Designing an antibody Fv against a putative plant reductase

Our target was a putative 3-oxoacyl-[acyl-carrier-protein] reductase from a flowering plant (Mesangiospermae), or possibly one domain of it.

Target sequence: MAKQVSDHLEPWRDLPDKVVMVTCASSGLGRDFCLDLAKAGCRIVASALHVDRLQSVCDEINHLSTAPPQPRAVTVELDVSADGSAIQKSVQKAWDAFGRIDALINNAGVRGPR

The site combined a proline-rich loop, neighbouring strands and helix surfaces. Facing it was an antibody Fv, the paired variable domains of a heavy and a light chain.

Starting design: VH: QVQLQESGPGLVKPSETLSLTCTVSGFDVAYASLHWVRQAPGKGLEWLGVIIQGGYTYYNTPFTSRLTISVDTSKNQFSLKLSSVTAADTAVYYCARLLMYYFAHWGQGTLVTVSS VL: EIVLTQSPDFQSVTPKEKVTITCRASQSVGNRLHWYQQKPDQSPKLLIKHASTLESGIPSRFSGSGSGTDFTLTINSLEAEDAATYYCQQFNSSPATFGQGTKLEIK

Predicted starting complex, target first:
């Protein structure tokens, strides 16, 4: 799975150790993004309004590896409709986890029409 | 500005429990990878263990039965307890923050001597 | 566990000379090999992360190279304040491990 994706895309070949923040990560598509990216070697900041739902996706990601004592994933509460100050505080928490954010997958409202 | 600072008793009797606290400013301990590393006098660095978000801990094998790492998010602190100490546990103890496989930030270190 | 072996254990050096310290890992760590400087009675200070990336605020006379199992820390034109013990470190696999250290003294 991760190898197959890496072979087709140059950004995917550089995915190990990239820190990816995913919004609406408790939803079906956002959850799938988190799991797929984690299997490719990414560190995940899973964010959504409902942090309690995020715990299950982060627990699953952190159980993918038996070795690393650092988190593969962390949860952050984020309301994408909030004002910029609230969003900045949420992004700061994401930075506190890994000291970087390499990409954002904004999953809010993307699952709809084409 | 990131700062970590260890505190606790500098002298511990054999068979007792060594207890240290790391006080953190500049980042939220709730989201960070929080480690303890020690250095016996004149020796190299030895990793002890880590606590991460959710309270999950991972300990270096020699310490699994004696080591407890915990976090107090309300005080932005995390702590070390090492039970049943001997003279071999005499060391400088550091708290440290891991970022992407490297220890970016370290406390100043505190010497703990195990002696009767 | 991954053993990191540094060479040399000790070196006495003249200012302005080039100094090379090596670190060999017992199995591959990719580029996840990091270098620290520790002066007496101080905590370790990160110099190089991921084999070759210089940490912010570290003088450009420090550089790192290597991948897999063989890594090198280089100090071009050594200065008096560089007298310290240097450690390599990996966390590519648990537990985190450090090299035994290389002590540099100034002649």
């Amino acid at each position: 799975m991760a190898k197959q994706v890496s072979d087709h895309l140059e950004p995917w070949r550089d995915l190990p150790d990239k820190v990816v923040m995913v919004t609406c990560a408790s939803s079906g598509l956002g959850r799938d993004f988190c799991l797929d990216l984690a299997k490719a070697g990414c560190r995940i900041v899973a964010s959504a309004l409902h942090v309690d739902r995020l715990q299950s996706v982060c627990d699953e990601i952190n159980h993918l590896s038996t070795a690393p004592p650092q988190p593969r994933a962390v949860t952050v509460e984020l309301d994408v409709s909030a004002d910029g100050s609230a969003i900045q505080k949420s992004v700061q928490k994401a930075w506190d986890a890994f000291g970087r954010i390499d990409a954002l997958i904004n999953n809010a409202g993307v699952r709809g029409p084409r | 500005q990131v700062q970590l600072q260890e505190s606790g008793p500098g002298l511990v009797k054999p068979s007792e429990t060594l207890s240290l606290t790391c006080t953190v400013s500049g980042f939220d301990v709730a989201y960070a990878s929080l480690h303890w590393v020690r250095q016996a006098p004149g020796k190299g660095l030895e990793w002890l263990g880590v606590i991460i978000q959710g309270g999950y801990t991972y300990y270096n094998t020699p310490f699994t039965s004696r080591l407890t790492i915990s976090v107090d998010t309300s005080k932005n602190q995390f702590s070390l307890k090492l039970s049943s100490v001997t003279a071999a546990d005499t060391a400088v103890y550091y708290c440290a923050r891991l970022l992407m496989y490297y220890f970016a930030h370290w406390g100043q270190g505190t010497l703990v001597t195990v002696s009767s | 566990e991954i053993v990191l072996t540094q060479s040399p254990d000790f070196q006495s050096v003249t200012p302005k000379e080039k100094v090379t310290i090596t670190c060999r890992a017992s199995q591959s760590v990719g580029n996840r090999l990091h270098w620290y400087q520790q002066k007496p009675d101080q905590s370790p200070k990160l110099l190089i992360k991921h084999a070759s990336t210089l940490e912010s605020g570290i003088p450009s006379r420090f550089s790192g190279s290597g991948s897999g199992t063989d890594f090198t820390l280089t100090i071009n034109s050594l200065e008096a304040e560089d007298a310290a013990t240097y450690y390599c470190q990996q966390f590519n696999s648990s537990p985190a491990t450090f090299g035994q250290g290389t002590k540099l003294e100034i002649k």

Binder residues carry the prefix H: or L:, target residues carry none, and numbering runs sequentially along each chain. The target's loop spanned Ala67 to Pro71 and led into a strand bearing Val74 to Val76. A helix presented Gln92, Lys93 and Asp96 to Phe98, while Asp17 and Arg43 formed a charged patch.

Nobody measured binding here, and every structure and outcome came from a model that predicts structures. At each step a script made substitutions in the incumbent, the best design up to that point.

1. We began with glutamine in place of H:Ser33 and leucine in place of L:Phe91. The serine had only grazed Pro69, Gln70 and Pro71, while the phenylalanine had rested on Pro69. The pair ranked better and became the incumbent. H:Gln33 lay against Gln70 and Pro71 and hydrogen-bonded to Gln70 and the Ala97 backbone. L:Leu91 kept the Pro69 contact, and the H:Leu99 backbone gained a hydrogen bond to Gln70. The longer glutamine may have bridged a gap that serine could not, though neither substitution was tested alone.

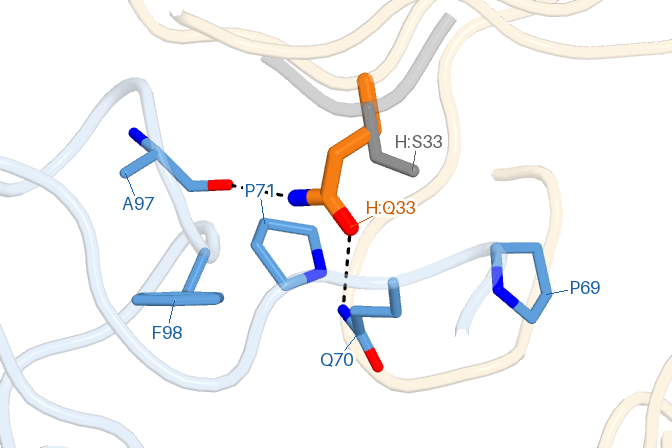
Glutamine (orange) in place of H:Ser33 (gray), with target residues Pro69, Gln70, Pro71, Ala97 and Phe98 in blue. Throughout, dashed lines are the polar contacts of just the one model drawn; the description keeps to bonds found in a majority of the models.

2. Next came tyrosine in place of H:Asp28 and serine in place of L:Gly30. The aspartate's backbone had hydrogen-bonded to Asp96, and the glycine had made no lasting contact. Predicted binding was essentially unchanged, so the incumbent stayed. H:Tyr28 kept the backbone bond and leaned on Gln92 and Lys93, L:Ser30 did not engage the target, and H:Leu99 lost its bond to Gln70. Gains and losses may have cancelled.

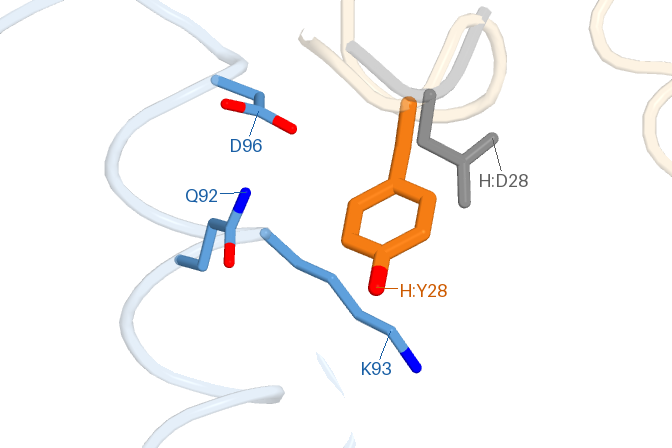
Tyrosine in place of H:Asp28, beside target residues Gln92, Lys93 and Asp96.

3. This step paired tyrosine in place of H:Asp28, the backbone partner of Asp96, with aspartate in place of H:Gln53. That glutamine had touched Val74 and hydrogen-bonded to both the backbone and side chain of Thr75. The result was a large predicted loss. The variant could not be placed reliably on the target, leaving no contacts to interpret. Since the tyrosine had been tolerated in step 2, suspicion fell on aspartate, which is shorter than glutamine and lacks its hydrogen-bond donor.

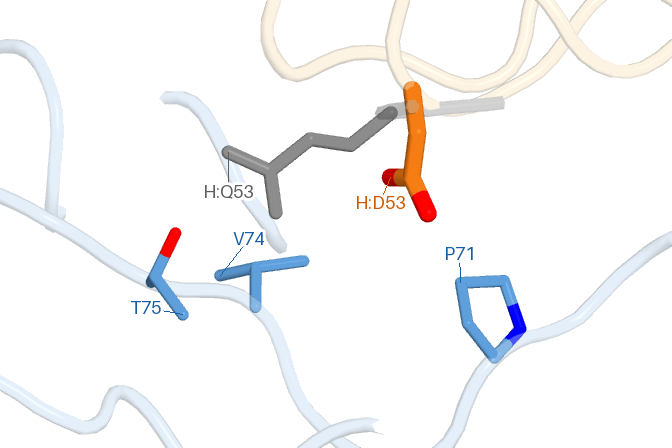
Aspartate in place of H:Gln53, with target residues Pro71, Val74 and Thr75.

4. The script then put threonine in place of H:Gln53 and tyrosine in place of L:Arg32. The glutamine had held Val74 and Thr75, and the arginine had formed a salt bridge with Asp17 while lying near the similarly charged Arg43. This design ranked far worse, and its position on the target was uncertain. Threonine may have been too short to reach the strand, and tyrosine could not supply a salt bridge; either might have been responsible.

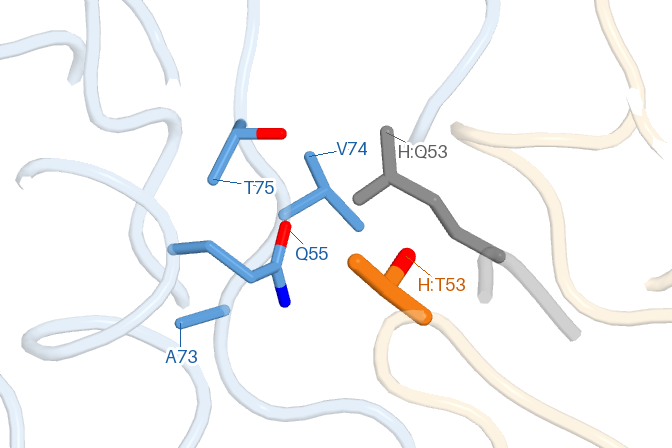
Threonine in place of H:Gln53, with target residues Gln55, Ala73, Val74 and Thr75.

5. Tryptophan went in place of H:Ile52, which had sat against Pro71, and serine in place of L:Gly30, which had no regular partner. Predicted binding was stronger, and both were carried forward. H:Trp52 also sat against Pro71, whereas L:Ser30 found no steady contact. H:Gln33 gave up its packing on Gln70 and its bond to Ala97, and H:Val50 slipped off Pro69. Aromatic faces pair well with proline rings, so tryptophan was the likelier contributor, although the step did not isolate it.

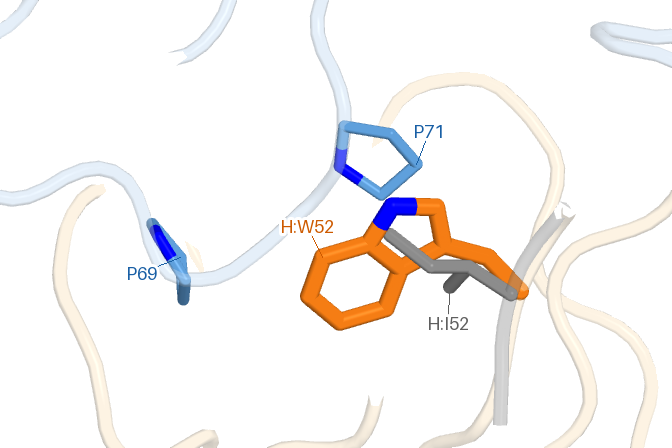
Tryptophan in place of H:Ile52, alongside the target's Pro69 and Pro71.

6. Here we had asparagine in place of H:Asp28 and phenylalanine in place of H:Arg97. Both old residues had hydrogen-bonded with Asp96, the aspartate through its own backbone and the arginine to the target's. Predicted binding was much weaker, and no dependable arrangement of the complex emerged. Asparagine could in principle have kept a backbone bond, so the more plausible cause was phenylalanine, whose side chain offered the acidic Asp96 neither positive charge nor a donor.

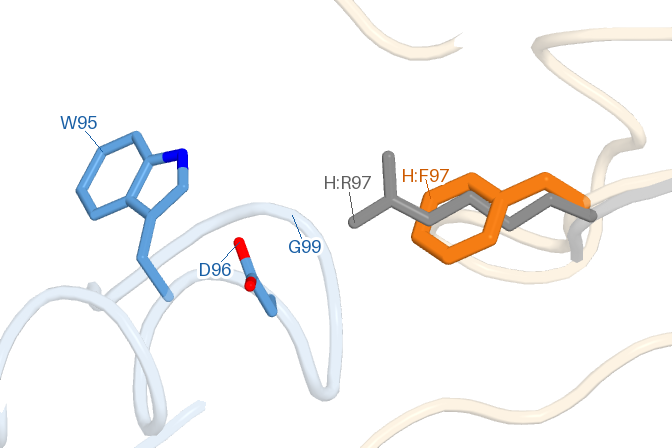
Phenylalanine in place of H:Arg97, overlaid on the earlier design's pose, with target residues Trp95, Asp96 and Gly99.

7. Leucine was tried both in place of H:Trp52, which had covered Pro71, and in place of L:Ser94, which had brushed Pro68 and Pro69. The variant ranked far worse. H:Leu52 still met Pro71, L:Leu94 met Pro69, H:Gln33 recovered its contacts with Gln70 and Ala97, and H:Leu98 settled against Gln70. These contacts did not explain the loss. Perhaps the broad aromatic ring mattered, or the light chain needed its small serine.

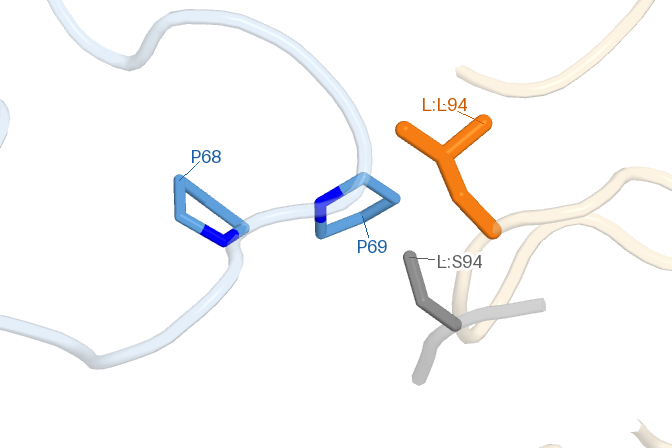
Leucine in place of L:Ser94, next to the target's Pro68 and Pro69.

8. The next pair was aspartate in place of H:Tyr31 and glutamine in place of H:Tyr101. The first tyrosine had lain across Val76 and Lys93, and the second had both pressed against and hydrogen-bonded to Asp17 and Arg43. A large predicted loss followed. H:Asp31 formed a salt bridge with Lys93 but left Val76, H:Gln101 retained only packing against Arg43, and H:Asp28 lost its bond to Asp96. A new charge pair apparently could not make up for what the two tyrosines had provided.

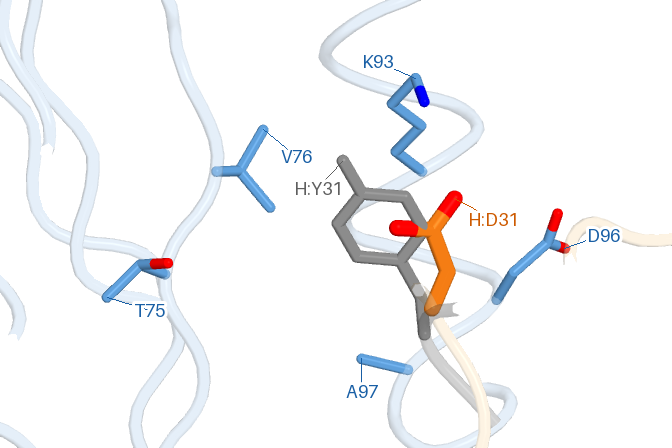
Aspartate in place of H:Tyr31, among target residues Thr75, Val76, Lys93, Asp96 and Ala97.

9. Isoleucine in place of H:Val29, which had no stable contact, came with glutamine in place of H:Trp52, the partner of Pro71. The design ranked worse and was set aside. H:Ile29 remained unengaged, while H:Gln52 touched Pro71 and hydrogen-bonded to the backbones of Pro68 and Pro69. H:Trp47, H:Val50 and H:Leu98 also gained contact with the loop. As in step 7, added contacts accompanied a loss, consistent with a preference for tryptophan beside Pro71.

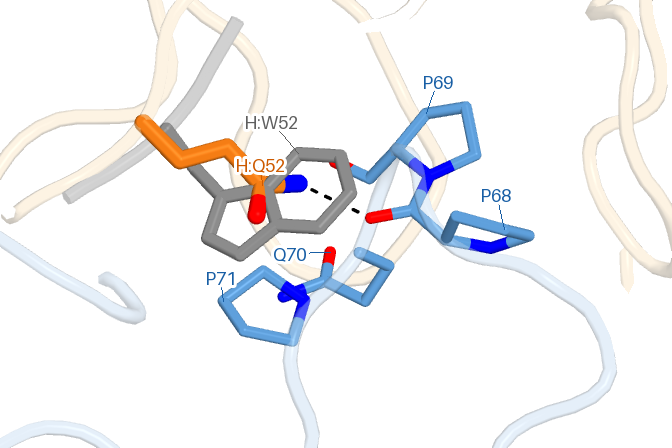
Glutamine in place of H:Trp52, with the target loop from Pro68 to Pro71.

10. This step put phenylalanine in place of H:Ala32 and leucine in place of L:Ser94. The alanine had made glancing contact with Asp96 and Ala97, as had the serine with Pro68 and Pro69. Predicted binding came out far weaker. L:Leu94 lay against both prolines, but H:Phe32 found no lasting partner, and H:Asp28 lost its bond to Asp96. The bulky ring may have displaced its own loop, though L:Leu94, now present in two large losses, was also suspect.

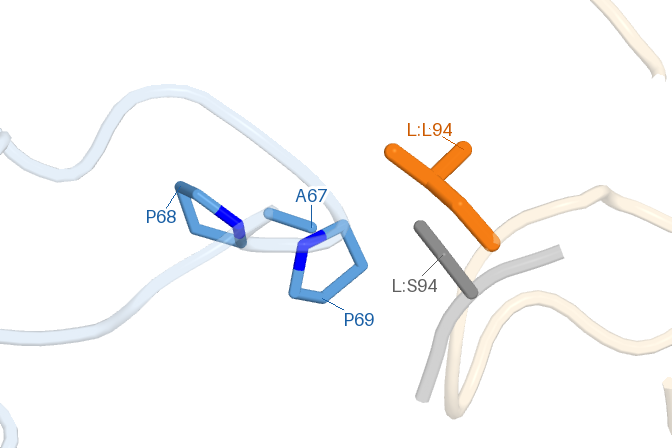
Leucine in place of L:Ser94, with target residues Ala67, Pro68 and Pro69.

11. Then came glutamate in place of H:Phe27, which had skimmed Asp96, and leucine in place of H:Gln33, which had rested on Pro71. Together they ranked far worse. H:Glu27 brought a negative charge close to Asp96, and the H:Asp28 backbone bond disappeared. H:Leu33 kept Pro71, while H:His35, H:Trp47 and H:Trp52 gained proline contacts. Charge repulsion was a reasonable explanation, although removing the glutamine's polar amide could have contributed.

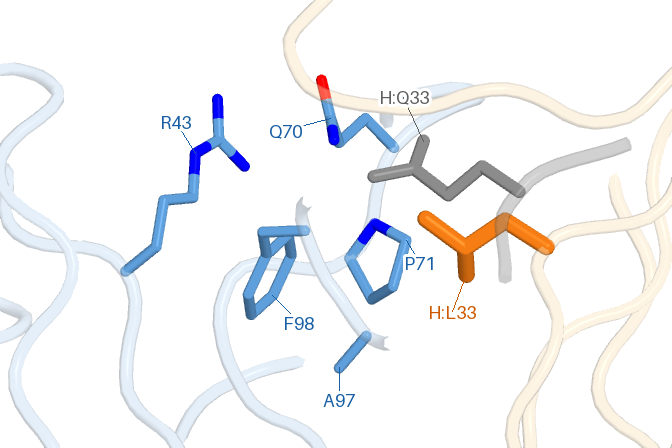
Leucine in place of H:Gln33, amid target residues Arg43, Gln70, Pro71, Ala97 and Phe98.

12. Glycine in place of H:Ala32 was combined with asparagine in place of L:Leu91. In the incumbent, the alanine had only just reached Asp96 and Ala97, and the leucine Gln70. The ranking hardly moved, and neither substitution was kept. H:Gly32 grazed Asp96, and the backbone of L:Asn91 hydrogen-bonded to Gln70. Both old side chains had probably contributed little, leaving room for modest changes.

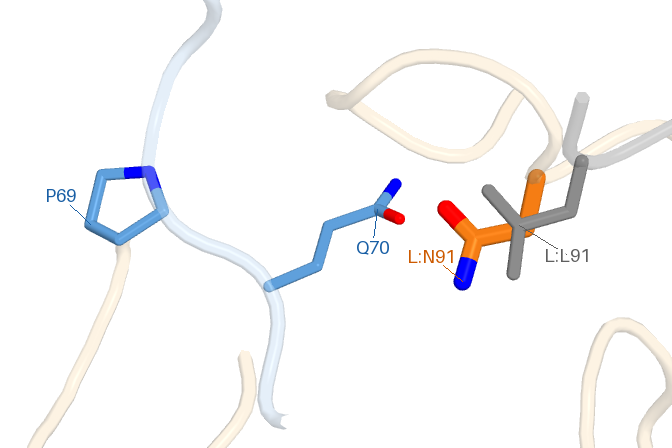
Asparagine in place of L:Leu91, near the target's Pro69 and Gln70.

13. Two neighbours changed together, with tyrosine in place of H:Asp28 and isoleucine in place of H:Val29. Only the aspartate had held the target, through its backbone bond to Asp96. This was a predicted gain, and it gave us a new incumbent. H:Tyr28 preserved that bond and lay along Gln92 and Lys93, H:Ile29 made no consistent contact, and H:Tyr58 picked up Pro69. An aromatic ring suits the long aliphatic stems of those helix residues, yet the same contacts had brought no net gain in step 2. Isoleucine may have helped shape the binder's loop, or the intervening H:Trp52 may have changed the setting.

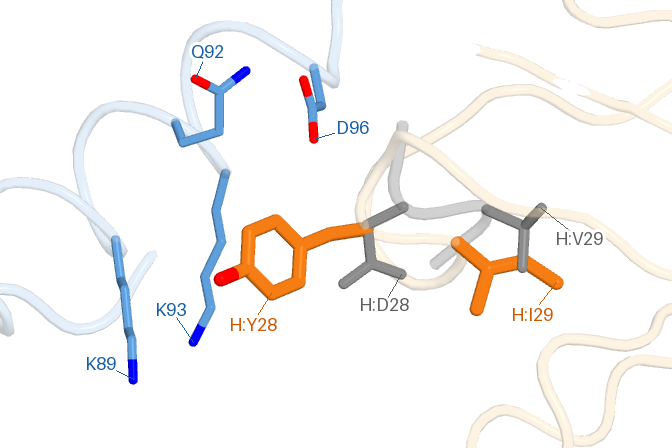
Tyrosine in place of H:Asp28 and isoleucine in place of H:Val29, with target residues Lys89, Gln92, Lys93 and Asp96.

14. Asparagine went in place of H:Phe27, by now resting on Asp96, and phenylalanine in place of H:Tyr101, the hydrogen-bond partner of Asp17 and Arg43. The predicted loss was large. H:Asn27 still touched Asp96, and H:Phe101 lay against Asp17, Arg43 and Gln70 without the hydrogen bonds. L:Arg32 also came close to the positive Arg43. Together with step 8, this suggested that the tyrosine's hydroxyl mattered, although both steps included a second substitution.

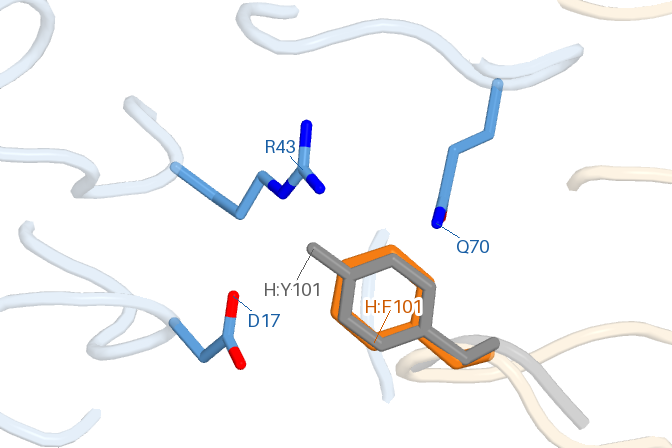
Phenylalanine in place of H:Tyr101, with target residues Asp17, Arg43 and Gln70.

15. The script put glutamine in place of H:Tyr31 and histidine in place of H:Arg97. The tyrosine had covered Val76 and Lys93, and the arginine had made a salt bridge with Asp96 and a hydrogen bond to its backbone. Predicted binding was weaker, so the incumbent stood. H:Gln31 touched Val74, Val76, Lys93 and Ala97 and bonded to the Thr75 backbone. H:Met100 left Val19 and gained a backbone-to-backbone bond with Phe98. H:His97 kept the hydrogen bond but not the salt bridge, so the missing charge, or the missing tyrosine ring, may have outweighed the additions.

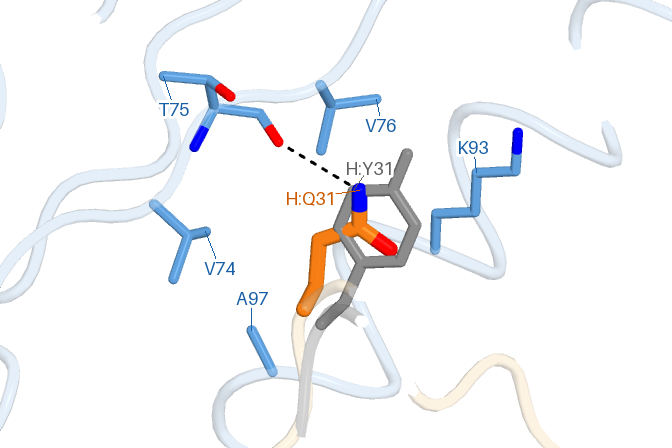
Glutamine in place of H:Tyr31, with target residues Val74, Thr75, Val76, Lys93 and Ala97.

The best design overall was the one from step 13, which ranked far better than the start. It carried H:Gln33 and L:Leu91 from step 1, H:Trp52 and L:Ser30 from step 5, and H:Tyr28 and H:Ile29 from step 13, and its interface was predicted with confidence.

Final design: VH: QVQLQESGPGLVKPSETLSLTCTVSGFYIAYAQLHWVRQAPGKGLEWLGVIWQGGYTYYNTPFTSRLTISVDTSKNQFSLKLSSVTAADTAVYYCARLLMYYFAHWGQGTLVTVSS VL: EIVLTQSPDFQSVTPKEKVTITCRASQSVSNRLHWYQQKPDQSPKLLIKHASTLESGIPSRFSGSGSGTDFTLTINSLEAEDAATYYCQQLNSSPATFGQGTKLEIK

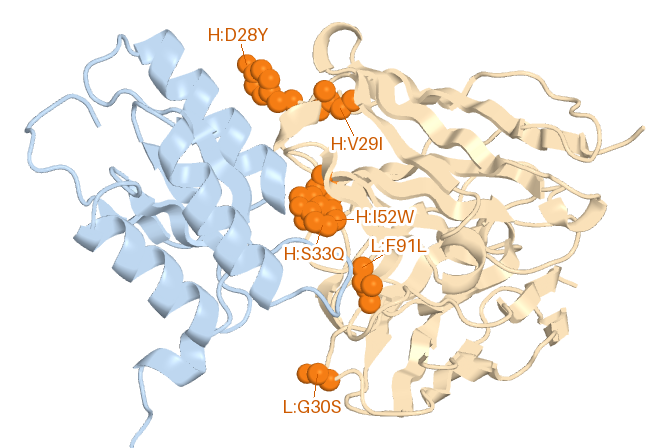
The whole final complex, with the target in pale blue, the binder in pale orange and side chains that differ from the start as orange spheres.

So what did this target want from a binder? At the proline-rich loop, the predictions favored a broad aromatic face, with H:Trp52 joining H:Gln33 on Pro71. Along the helix they favored H:Tyr31, a positive H:Arg97 beside Asp96, and H:Tyr28 when accompanied by H:Ile29. For polar contacts they favored the long amide of H:Gln53 at Thr75, the ring and hydroxyl of H:Tyr101 at Asp17 and Arg43, and possibly the charge of L:Arg32 at Asp17. Further packing, never varied, came from H:Trp47, H:Val50 and H:Tyr58 around Pro69 and from H:Leu99 and H:Met100 around Phe98.

The predictions disfavored designs with an acid at H:27, a bulky residue at H:32 or L:94, a shorter side chain at H:53, or a replacement for H:Tyr31, H:Trp52, H:Arg97 or H:Tyr101. Because substitutions always came in pairs, each of these preferences remained an inference. Across the steps, extra contacts alone were a poor guide, and the favored designs added packing while keeping the aromatic rings and the polar links to Asp17, Arg43, Thr75 and Asp96.